The binder covered a surface where the target's helices met a set of strands, a mix of nonpolar and charged side chains. The target was a putative lipoprotein from Bacteriovoracales, possibly a single domain of it.

Target sequence: MNKLIIVFASILLATSCTKKLGPEETLREFIDYRFTSNQSAEKIMSFLDGDILEETQEMKDEELKQFLETEKFKKNSFKVVHSNCNADKCFLTYVLKYVETKEEEKSETEVKKIAELRKVDENTWKIFDITNVKTYIENKETIGDK

Starting minibinder, 81 residues: NPPPPFRLDMFLDDDEESEIEQLIDIYARSGGMSDEEAAAEIDQLDDEQLVQLVKFLRKNRGNPDAVFAEISEVLEEAAQQ

A model of the two together, with the target as the first chain:
């Protein structure tokens, strides 16, 4: 007398296809992180590679402290306005707008930059360079008696 | 004394020229043209060409003549495309 117990283990293989961040999504995550209140050099470096990583690792304590102090900035918008990509390398031109509060003054700043990203493994892009294209500063008003 | 602006800094450097502005200044002065004329020529370059020039600038800051020559060479190549 054979009793056949068929246990269908639903092997839903949701394995394998790791959703990978593309170059633009990687850049956006980096930018978004830089506006959080919980800055760490280790987290910043996790986005970087090449000479820009090395430069970050070589920051003196005073440079690093200034670089990690982001509470005076508030992001307004971030937009990639141009991309030039191949399979392993992307140049992303972006516009970032933010408000800086300094010495009781607010100013809105717009920067245009080119990020160079390269694919370092099948699922990972890193930032290899950021080039400053243009900076526009527009004072909004003094923070004060109002 | 604060360090010079750092290219990784995604925020504004309060009083610093951008690297592209530095290229424009060198090209204008060495080429005998206005900043506006130099900017218009450099604005024709694509992103990779601009980054190539910025990397060259970083390695050659003490040699504006070499930077001018490189800008001129890249612009000539762009015009032939």
């Amino acid at each position: 007398m054979n009793k056949l117990i068929i246990v269908f283990a639903s092997i839903l293989l949701a394995t394998s296809c790791t959703k990978k961040l593309g170059p633009e999504e990687t850049l956006r995550e980096f930018i978004d992180y830089r506006f959080t209140s919980n800055q760490s050099a280790e987290k910043i470096m996790s986005f970087l590679d090449g000479d820009i990583l090395e430069e970050t690792q070589e920051m003196k304590d005073e440079e690093l402290k200034q670089f990690l102090e982001t509470e005076k900035f508030k992001k307004n918008s971030f937009k990639v306005v141009h991309s030039n990509c191949n399979a392993d390398k992307c140049f992303l031109t972006y516009v970032l707008k933010y408000v800086e509060t300094k010495e009781e003054e607010k100013s809105e700043t717009e920067v245009k930059k080119i990020a160079e990203l390269r694919k370092v493994d099948e699922n990972t892009w890193k930032i290899f360079d950021i080039t400053n294209v243009k900076t526009y500063i527009e004072n909004k008003e003094t923070i004060g008696d109002k | 004394n604060p360090p010079p602006p750092f290219r990784l800094d995604m925020f504004l450097d309060d009083d610093e020229e951008s690297e592209i502005e530095q290229l424009i200044d060198i090209y204008a002065r060495s080429g005998g043209m206005s900043d506006e004329e130099a900017a218009a020529e450099i604005d024709q370059l694509d992103d990779e060409q601009l980054v190539q020039l910025v990397k060259f600038l970083r390695k050659n800051r003490g040699n504006p003549d070499a930077v001018f020559a490189e800008i001129s060479e890249v612009l000539e190549e762009a015009a032939q495309q």

All structures and binding changes came from computed models of the interface, and none was measured. Each design was made from the best one so far, called the parent.

The binder was first given isoleucine in place of Phe6 and serine in place of Asp9, and predicted binding improved. In helix 1, Phe6 had rested on target Glu55 and Met59, whereas Ile6 found no lasting partner. Asp9 had lain against target Phe67, while Ser9 met target Ile130 and hydrogen-bonded to its backbone. Removing a charge from nonpolar surroundings may have helped, though neither swap was tested alone. Both were carried forward.

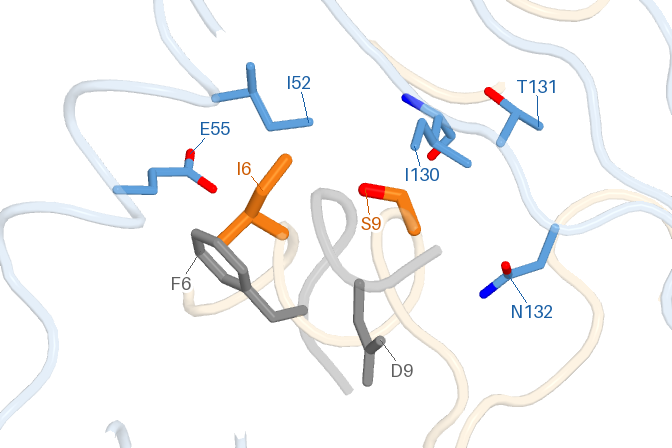
Ile6 and Ser9 near target Ile52, Glu55 and Ile130, with the old binder overlaid on the new pose, old side chains gray, new ones orange and target residues blue. Dashes in these pictures mark polar contacts in a single prediction; a bond that most other predictions lack is treated as absent in the text.

Compared with the parent, the design with methionine in place of Leu12 and aspartate in place of Glu48 showed a large loss of predicted affinity. Loop residue 12 still reached target Phe35 and kept its backbone hydrogen bond to target Tyr98. In helix 4, Asp48 lost the salt bridge to target Lys89, plausibly because it was too short.

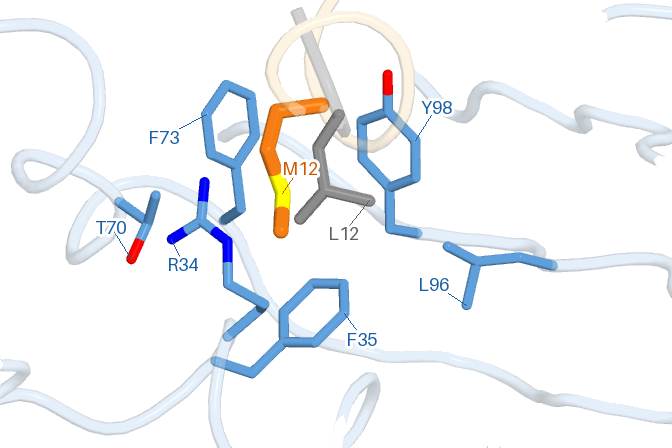
Methionine in place of Leu12, among target Arg34, Phe35, Phe73 and Tyr98.

Histidine in place of Phe11 with leucine in place of Glu17 seemed to disfavor the modelled complex. Phe11 had leaned on target Arg34 and Phe67, but the more polar histidine made only a backbone hydrogen bond to target Tyr98. Further along the loop, position 17 lost its backbone bond to target Asn132.

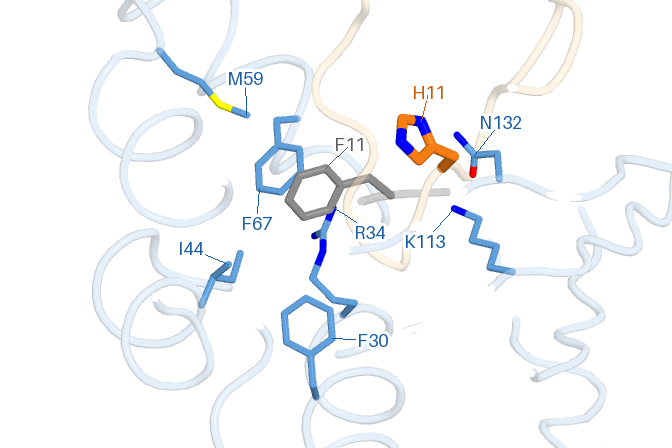
Histidine in place of Phe11, with target Phe30, Arg34, Met59 and Phe67.

Leucine in place of Lys55 and histidine in place of Arg58 were predicted to be highly detrimental. These helix 4 residues had formed salt bridges to target Glu116 and Asp129, respectively. The design could not be placed reliably on the target, so lost charge pairing was only an inferred cause.

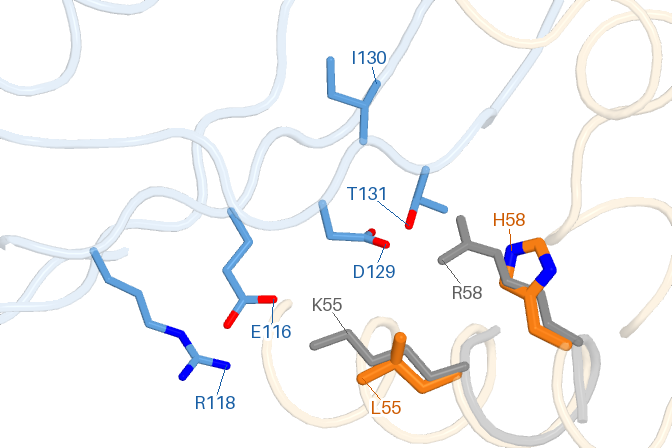
Leu55 and His58 overlaid on the parent's pose, near target Glu116, Arg118 and Asp129.

Aspartate in place of Glu17 with tyrosine in place of Arg58 appeared strongly unfavorable in the model. Again no dependable binding geometry emerged. Tyrosine could not reproduce arginine's salt bridge to target Asp129, although the backbone bond from Glu17 to target Asn132 was also at stake.

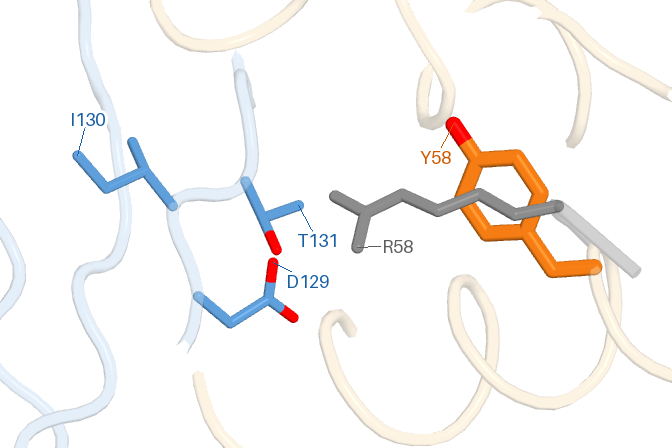
Tyrosine in place of Arg58, with target Asp129, Ile130 and Thr131.

The next design took tyrosine in place of Asp14 and tryptophan in place of Ile20, and predicted binding was severely impaired. Loop position 14 went from grazing target Tyr98 to grazing target Lys113. In helix 2, Trp20 still touched target Val133 but lost the backbone pairing with target Asn132, and binder Glu19 lost a bond there too. The bulky ring may have pried this segment from the strand.

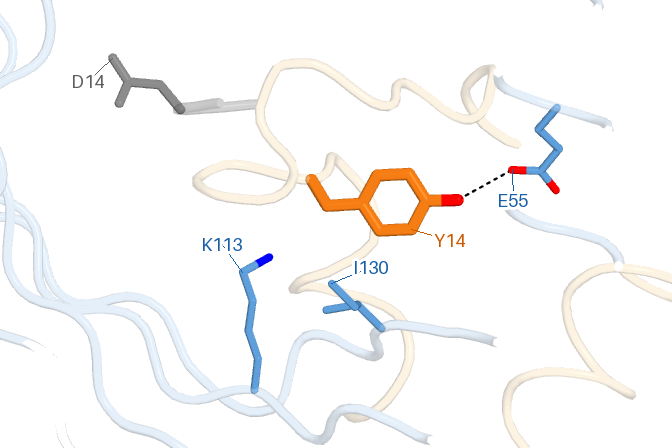
Tyrosine in place of Asp14, near target Glu55, Lys113 and Ile130, with the old binder overlaid on the new pose.

With tryptophan in place of both Ser9 and Leu50, the binder showed a steep drop in computed affinity. Trp9 lay against target Phe67, giving up serine's hydrogen bond to target Ile130. Trp50 contacted target Ile114 and Val133, where leucine had only brushed the former, but binder Asp47 and Glu48 lost contacts with target Phe91 and Lys89, respectively. This suggested crowding.

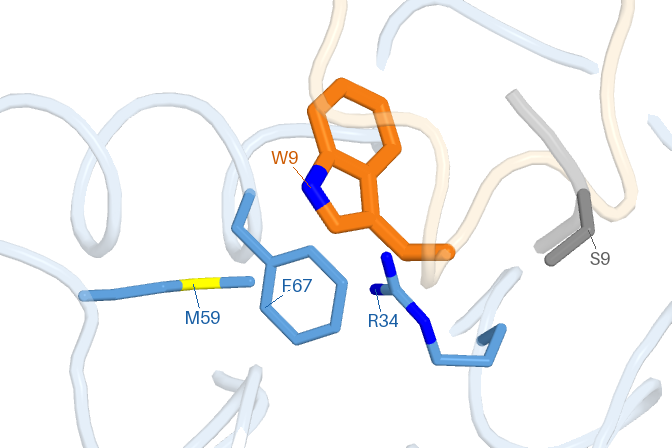
Tryptophan in place of Ser9, near target Arg34, Met59 and Phe67, with the old binder overlaid on the new pose.

Relative to the parent, alanine in place of Ser18 and aspartate in place of Glu19 seemed to hinder predicted complex formation. Asp19 preserved the hydrogen bonds to target Asn132. Ala18, lacking a hydroxyl, lost the loop's bond to the backbone of target Val133, a possible cause.

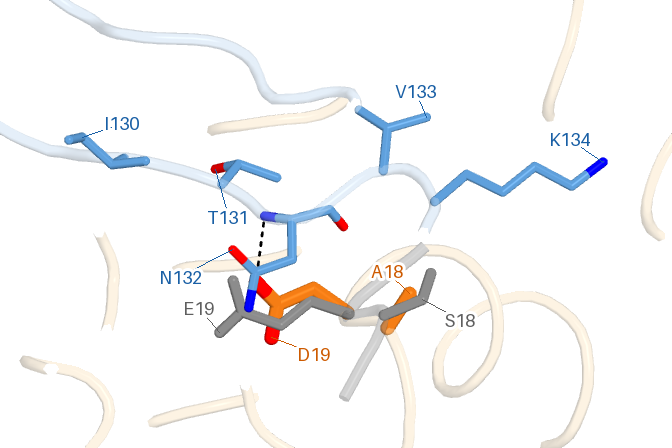
Ala18 and Asp19 beside target Asn132, Val133 and Lys134.

Leucine in place of Phe11 with tyrosine in place of Asp46 was predicted to be very harmful. Position 11 moved from target Arg34 and Phe67 to target Phe35 and Thr70, and loop position 46 lost a faint contact with target Asn84. Leucine may have been a poor substitute for the broad ring, but the contacts did not explain so large a loss.

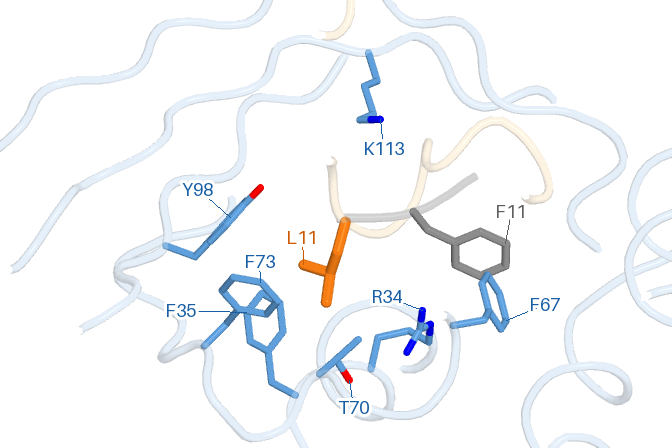
Leucine in place of Phe11, among target Arg34, Phe35, Phe67 and Thr70.

Valine in place of both Arg7 and Ile20 appeared favorable to computed binding. Arg7 had no stable partner in the parent, whereas Val7 nestled against target Glu55, Thr56, Met59 and Phe67. Val20 retained isoleucine's contacts with target Asn132 and Val133. A compact nonpolar group at position 7 probably suited the helical patch, though the swaps were not separated. Both entered the parent.

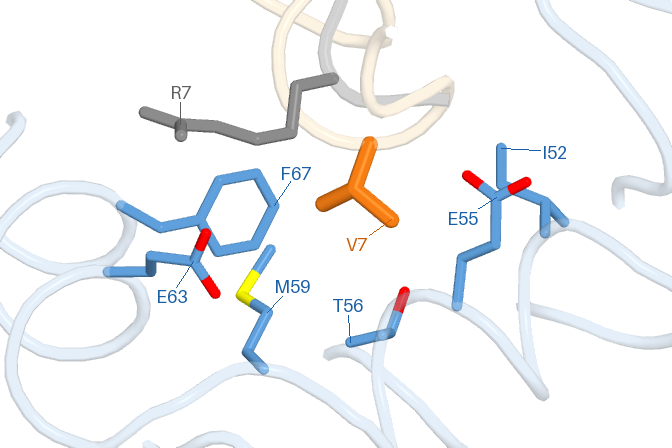
Valine in place of Arg7, with target Glu55, Thr56, Met59 and Phe67.

The new parent received threonine in place of Ile6 and aspartate in place of Glu19, with no net effect on predicted binding. Ile6 had by now settled on target Glu55, which threonine scarcely reached. Asp19 kept the bonds to target Asn132, and binder Asp13 gained one to target Thr135, perhaps compensating. Neither swap was kept.

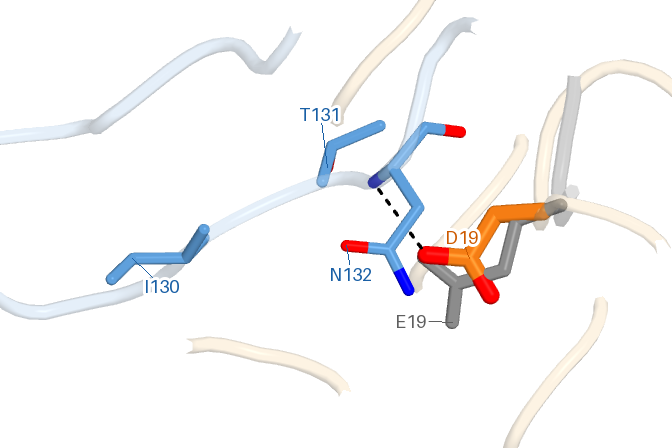
Aspartate in place of Glu19, beside target Ile130, Thr131 and Asn132.

Against the parent, the design carrying leucine in place of Met10 and arginine in place of Lys55 gained predicted affinity. Leu10 stayed in the nonpolar pocket of target Phe30, Ile52, Phe67 and Ile130, losing target Leu48 but adding a backbone hydrogen bond to target Arg34. Arg55 moved the salt bridge from target Glu116 to target Asp51. Binder Phe11 also picked up target Met59 and Gln66. Either leucine's branched shape or arginine's reach could have helped, and this design became the parent.

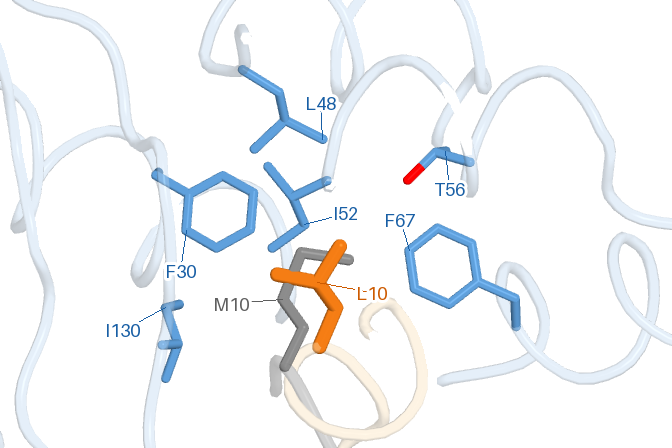
Leucine in place of Met10, among target Phe30, Ile52, Phe67 and Ile130.

Arginine in place of Phe11 with glutamate in place of Asp13 seemed to disfavor the modelled complex greatly. Arg11 kept target Phe67 but lost target Met59 and Gln66, its charge probably ill suited there. Glu13 left the like-charged target Glu100 and paired with target Lys72, yet binder Asp14 lost its salt bridge to target Lys113.

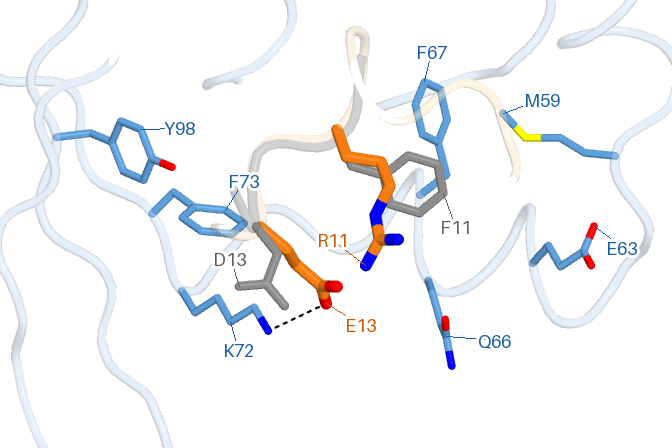
Arg11 and Glu13 with target Met59, Phe67, Lys72 and Phe73.

Alanine in place of Ser18 and aspartate in place of Glu19, applied to this parent, were again predicted to be detrimental. The bond to target Val133 vanished while those to target Asn132 remained. Since Asp19 had also appeared in a neutral design, the missing serine hydroxyl was the likelier cause.

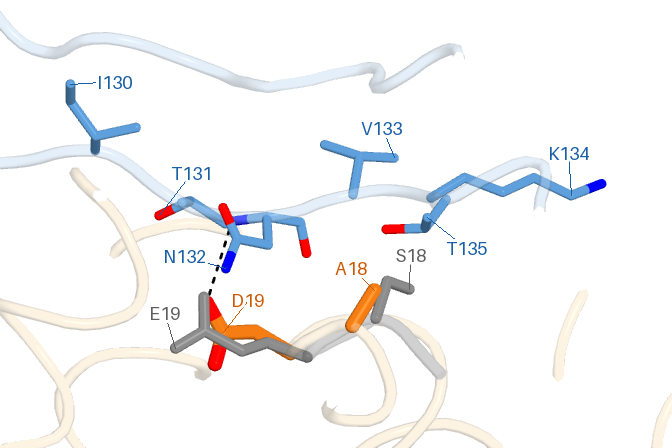
Ala18 and Asp19 along target Ile130 to Thr135.

Leucine in place of Asp14 with tryptophan in place of Arg58 looked highly unfavorable to computed binding. Asp14 had hydrogen-bonded to target Tyr98 and paired with target Lys113, whereas leucine merely skimmed target Gln66. Trp58 kept neither of arginine's links, to target Asp129 and Ile130. Both sites apparently missed their charged partners.

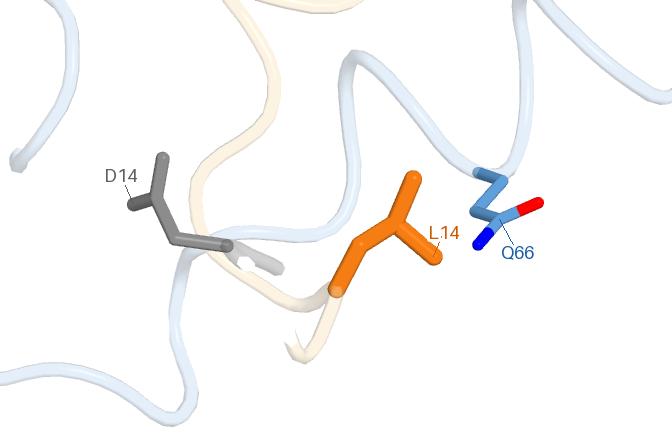
Leucine in place of Asp14, near target Gln66, with the old binder overlaid on the new pose.

The binder then took arginine in place of Phe11 and isoleucine in place of Phe56, and a large predicted impairment followed. Position 56, in helix 4, had no consistent target contact in either form, though it might have supported the fold. Arg11 again kept only target Phe67, and binder Asp14 again lost target Lys113, adding to the evidence against this arginine.

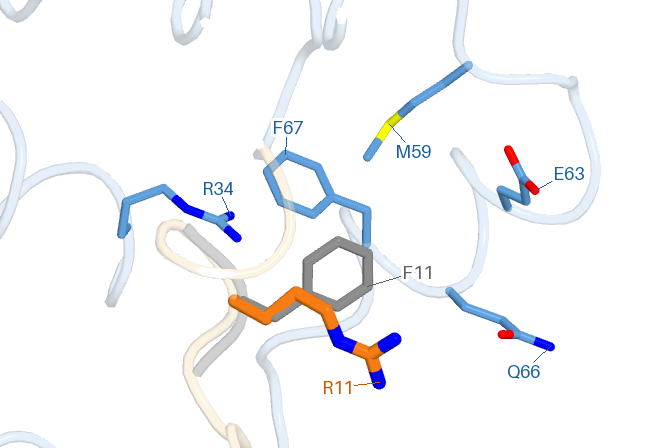
Arginine in place of Phe11, with target Arg34, Met59, Gln66 and Phe67.

The design with alanine in place of both Asp47 and Val74 showed lower computed affinity than the parent. Ala47 still touched target Ile114 but lost the hydrogen bond to target His82 and the contact with target Phe91, as expected of a small nonpolar group. Position 74, in helix 5, had no steady target partner, so any effect there was probably indirect.

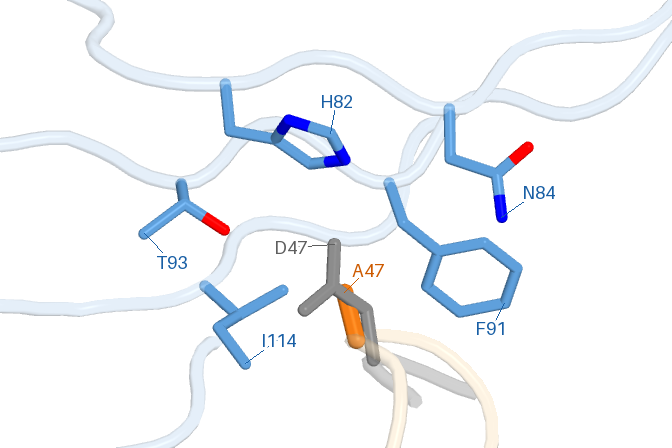
Alanine in place of Asp47, near target His82, Phe91 and Ile114.

Isoleucine in place of Glu19 with aspartate in place of Leu50 seemed to weaken the predicted complex sharply. Ile19 kept the backbone pairing with target Asn132 but lost glutamate's additional bond there, and Asp50 brought a charge near nonpolar target Ile114 and Val133. The binder shifted, and new salt bridges elsewhere apparently failed to offset losses that included the one from its Asp14 to target Lys113.

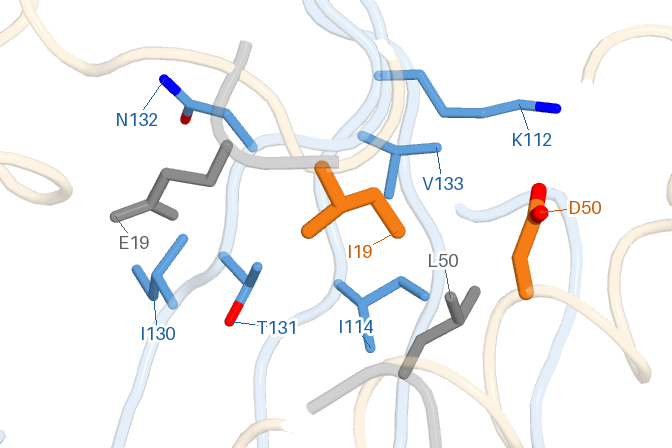
Ile19 and Asp50 with target Lys112, Ile114, Asn132 and Val133.

Glutamine in place of Leu10 and phenylalanine in place of Leu12 were predicted to harm binding. Polar Gln10 no longer engaged the nonpolar pocket, and binder Ser9 lost its hold on target Ile130. Phe12 kept target Phe35, Thr70 and the backbone bond to Tyr98, so the vacated pocket seemed the more likely cause.

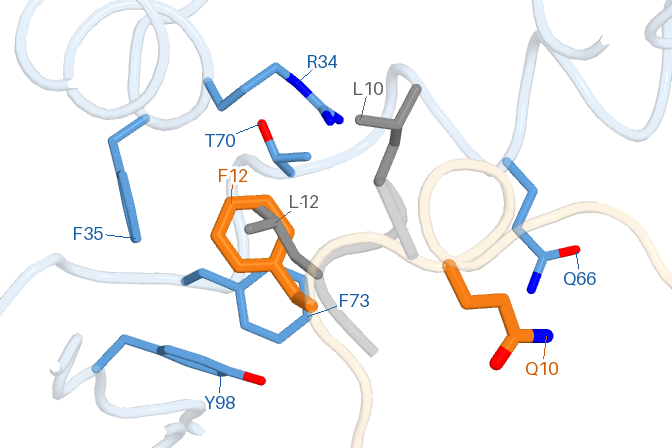
Gln10 and Phe12 near target Arg34, Phe35, Thr70 and Tyr98, with the old binder overlaid on the new pose.

The best design overall was the one that introduced Leu10 and Arg55, having inherited Ile6, Val7, Ser9 and Val20. It was predicted to bind far better than the start, with a confidently modelled interface.

Final sequence: NPPPPIVLSLFLDDDEESEVEQLIDIYARSGGMSDEEAAAEIDQLDDEQLVQLVRFLRKNRGNPDAVFAEISEVLEEAAQQ

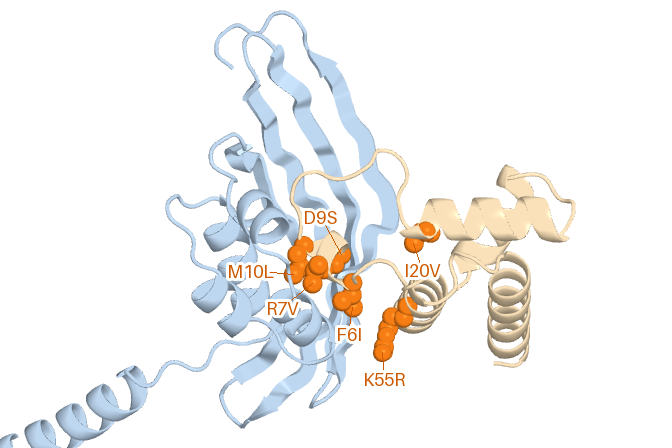
The whole final complex, with the target pale blue, the binder pale orange and side chains that differ from the start as orange spheres.

On the target's helical patch, the predictions favored nonpolar binder residues: valine at 7, leucine at 10 and phenylalanine at 11, with Leu12 alongside. Along the strand from target Ile130 to Val133, they favored serines at binder positions 9 and 18 for hydrogen bonds, and backbone pairing through an acidic residue at 19 and a modest aliphatic one at 20. The preferred polar partners were binder Asp14 for target Lys113, Asp47 for target His82, Glu48 for target Lys89, Arg55 for target Asp51 and Arg58 for target Asp129.

The predictions argued against polar or charged groups at binder positions 10 and 11, tryptophan at 9, 20 or 50, an acid at 50, and removal of the charges at 14, 55 and 58. Because the swaps always came in pairs, each single-position preference remained an inference.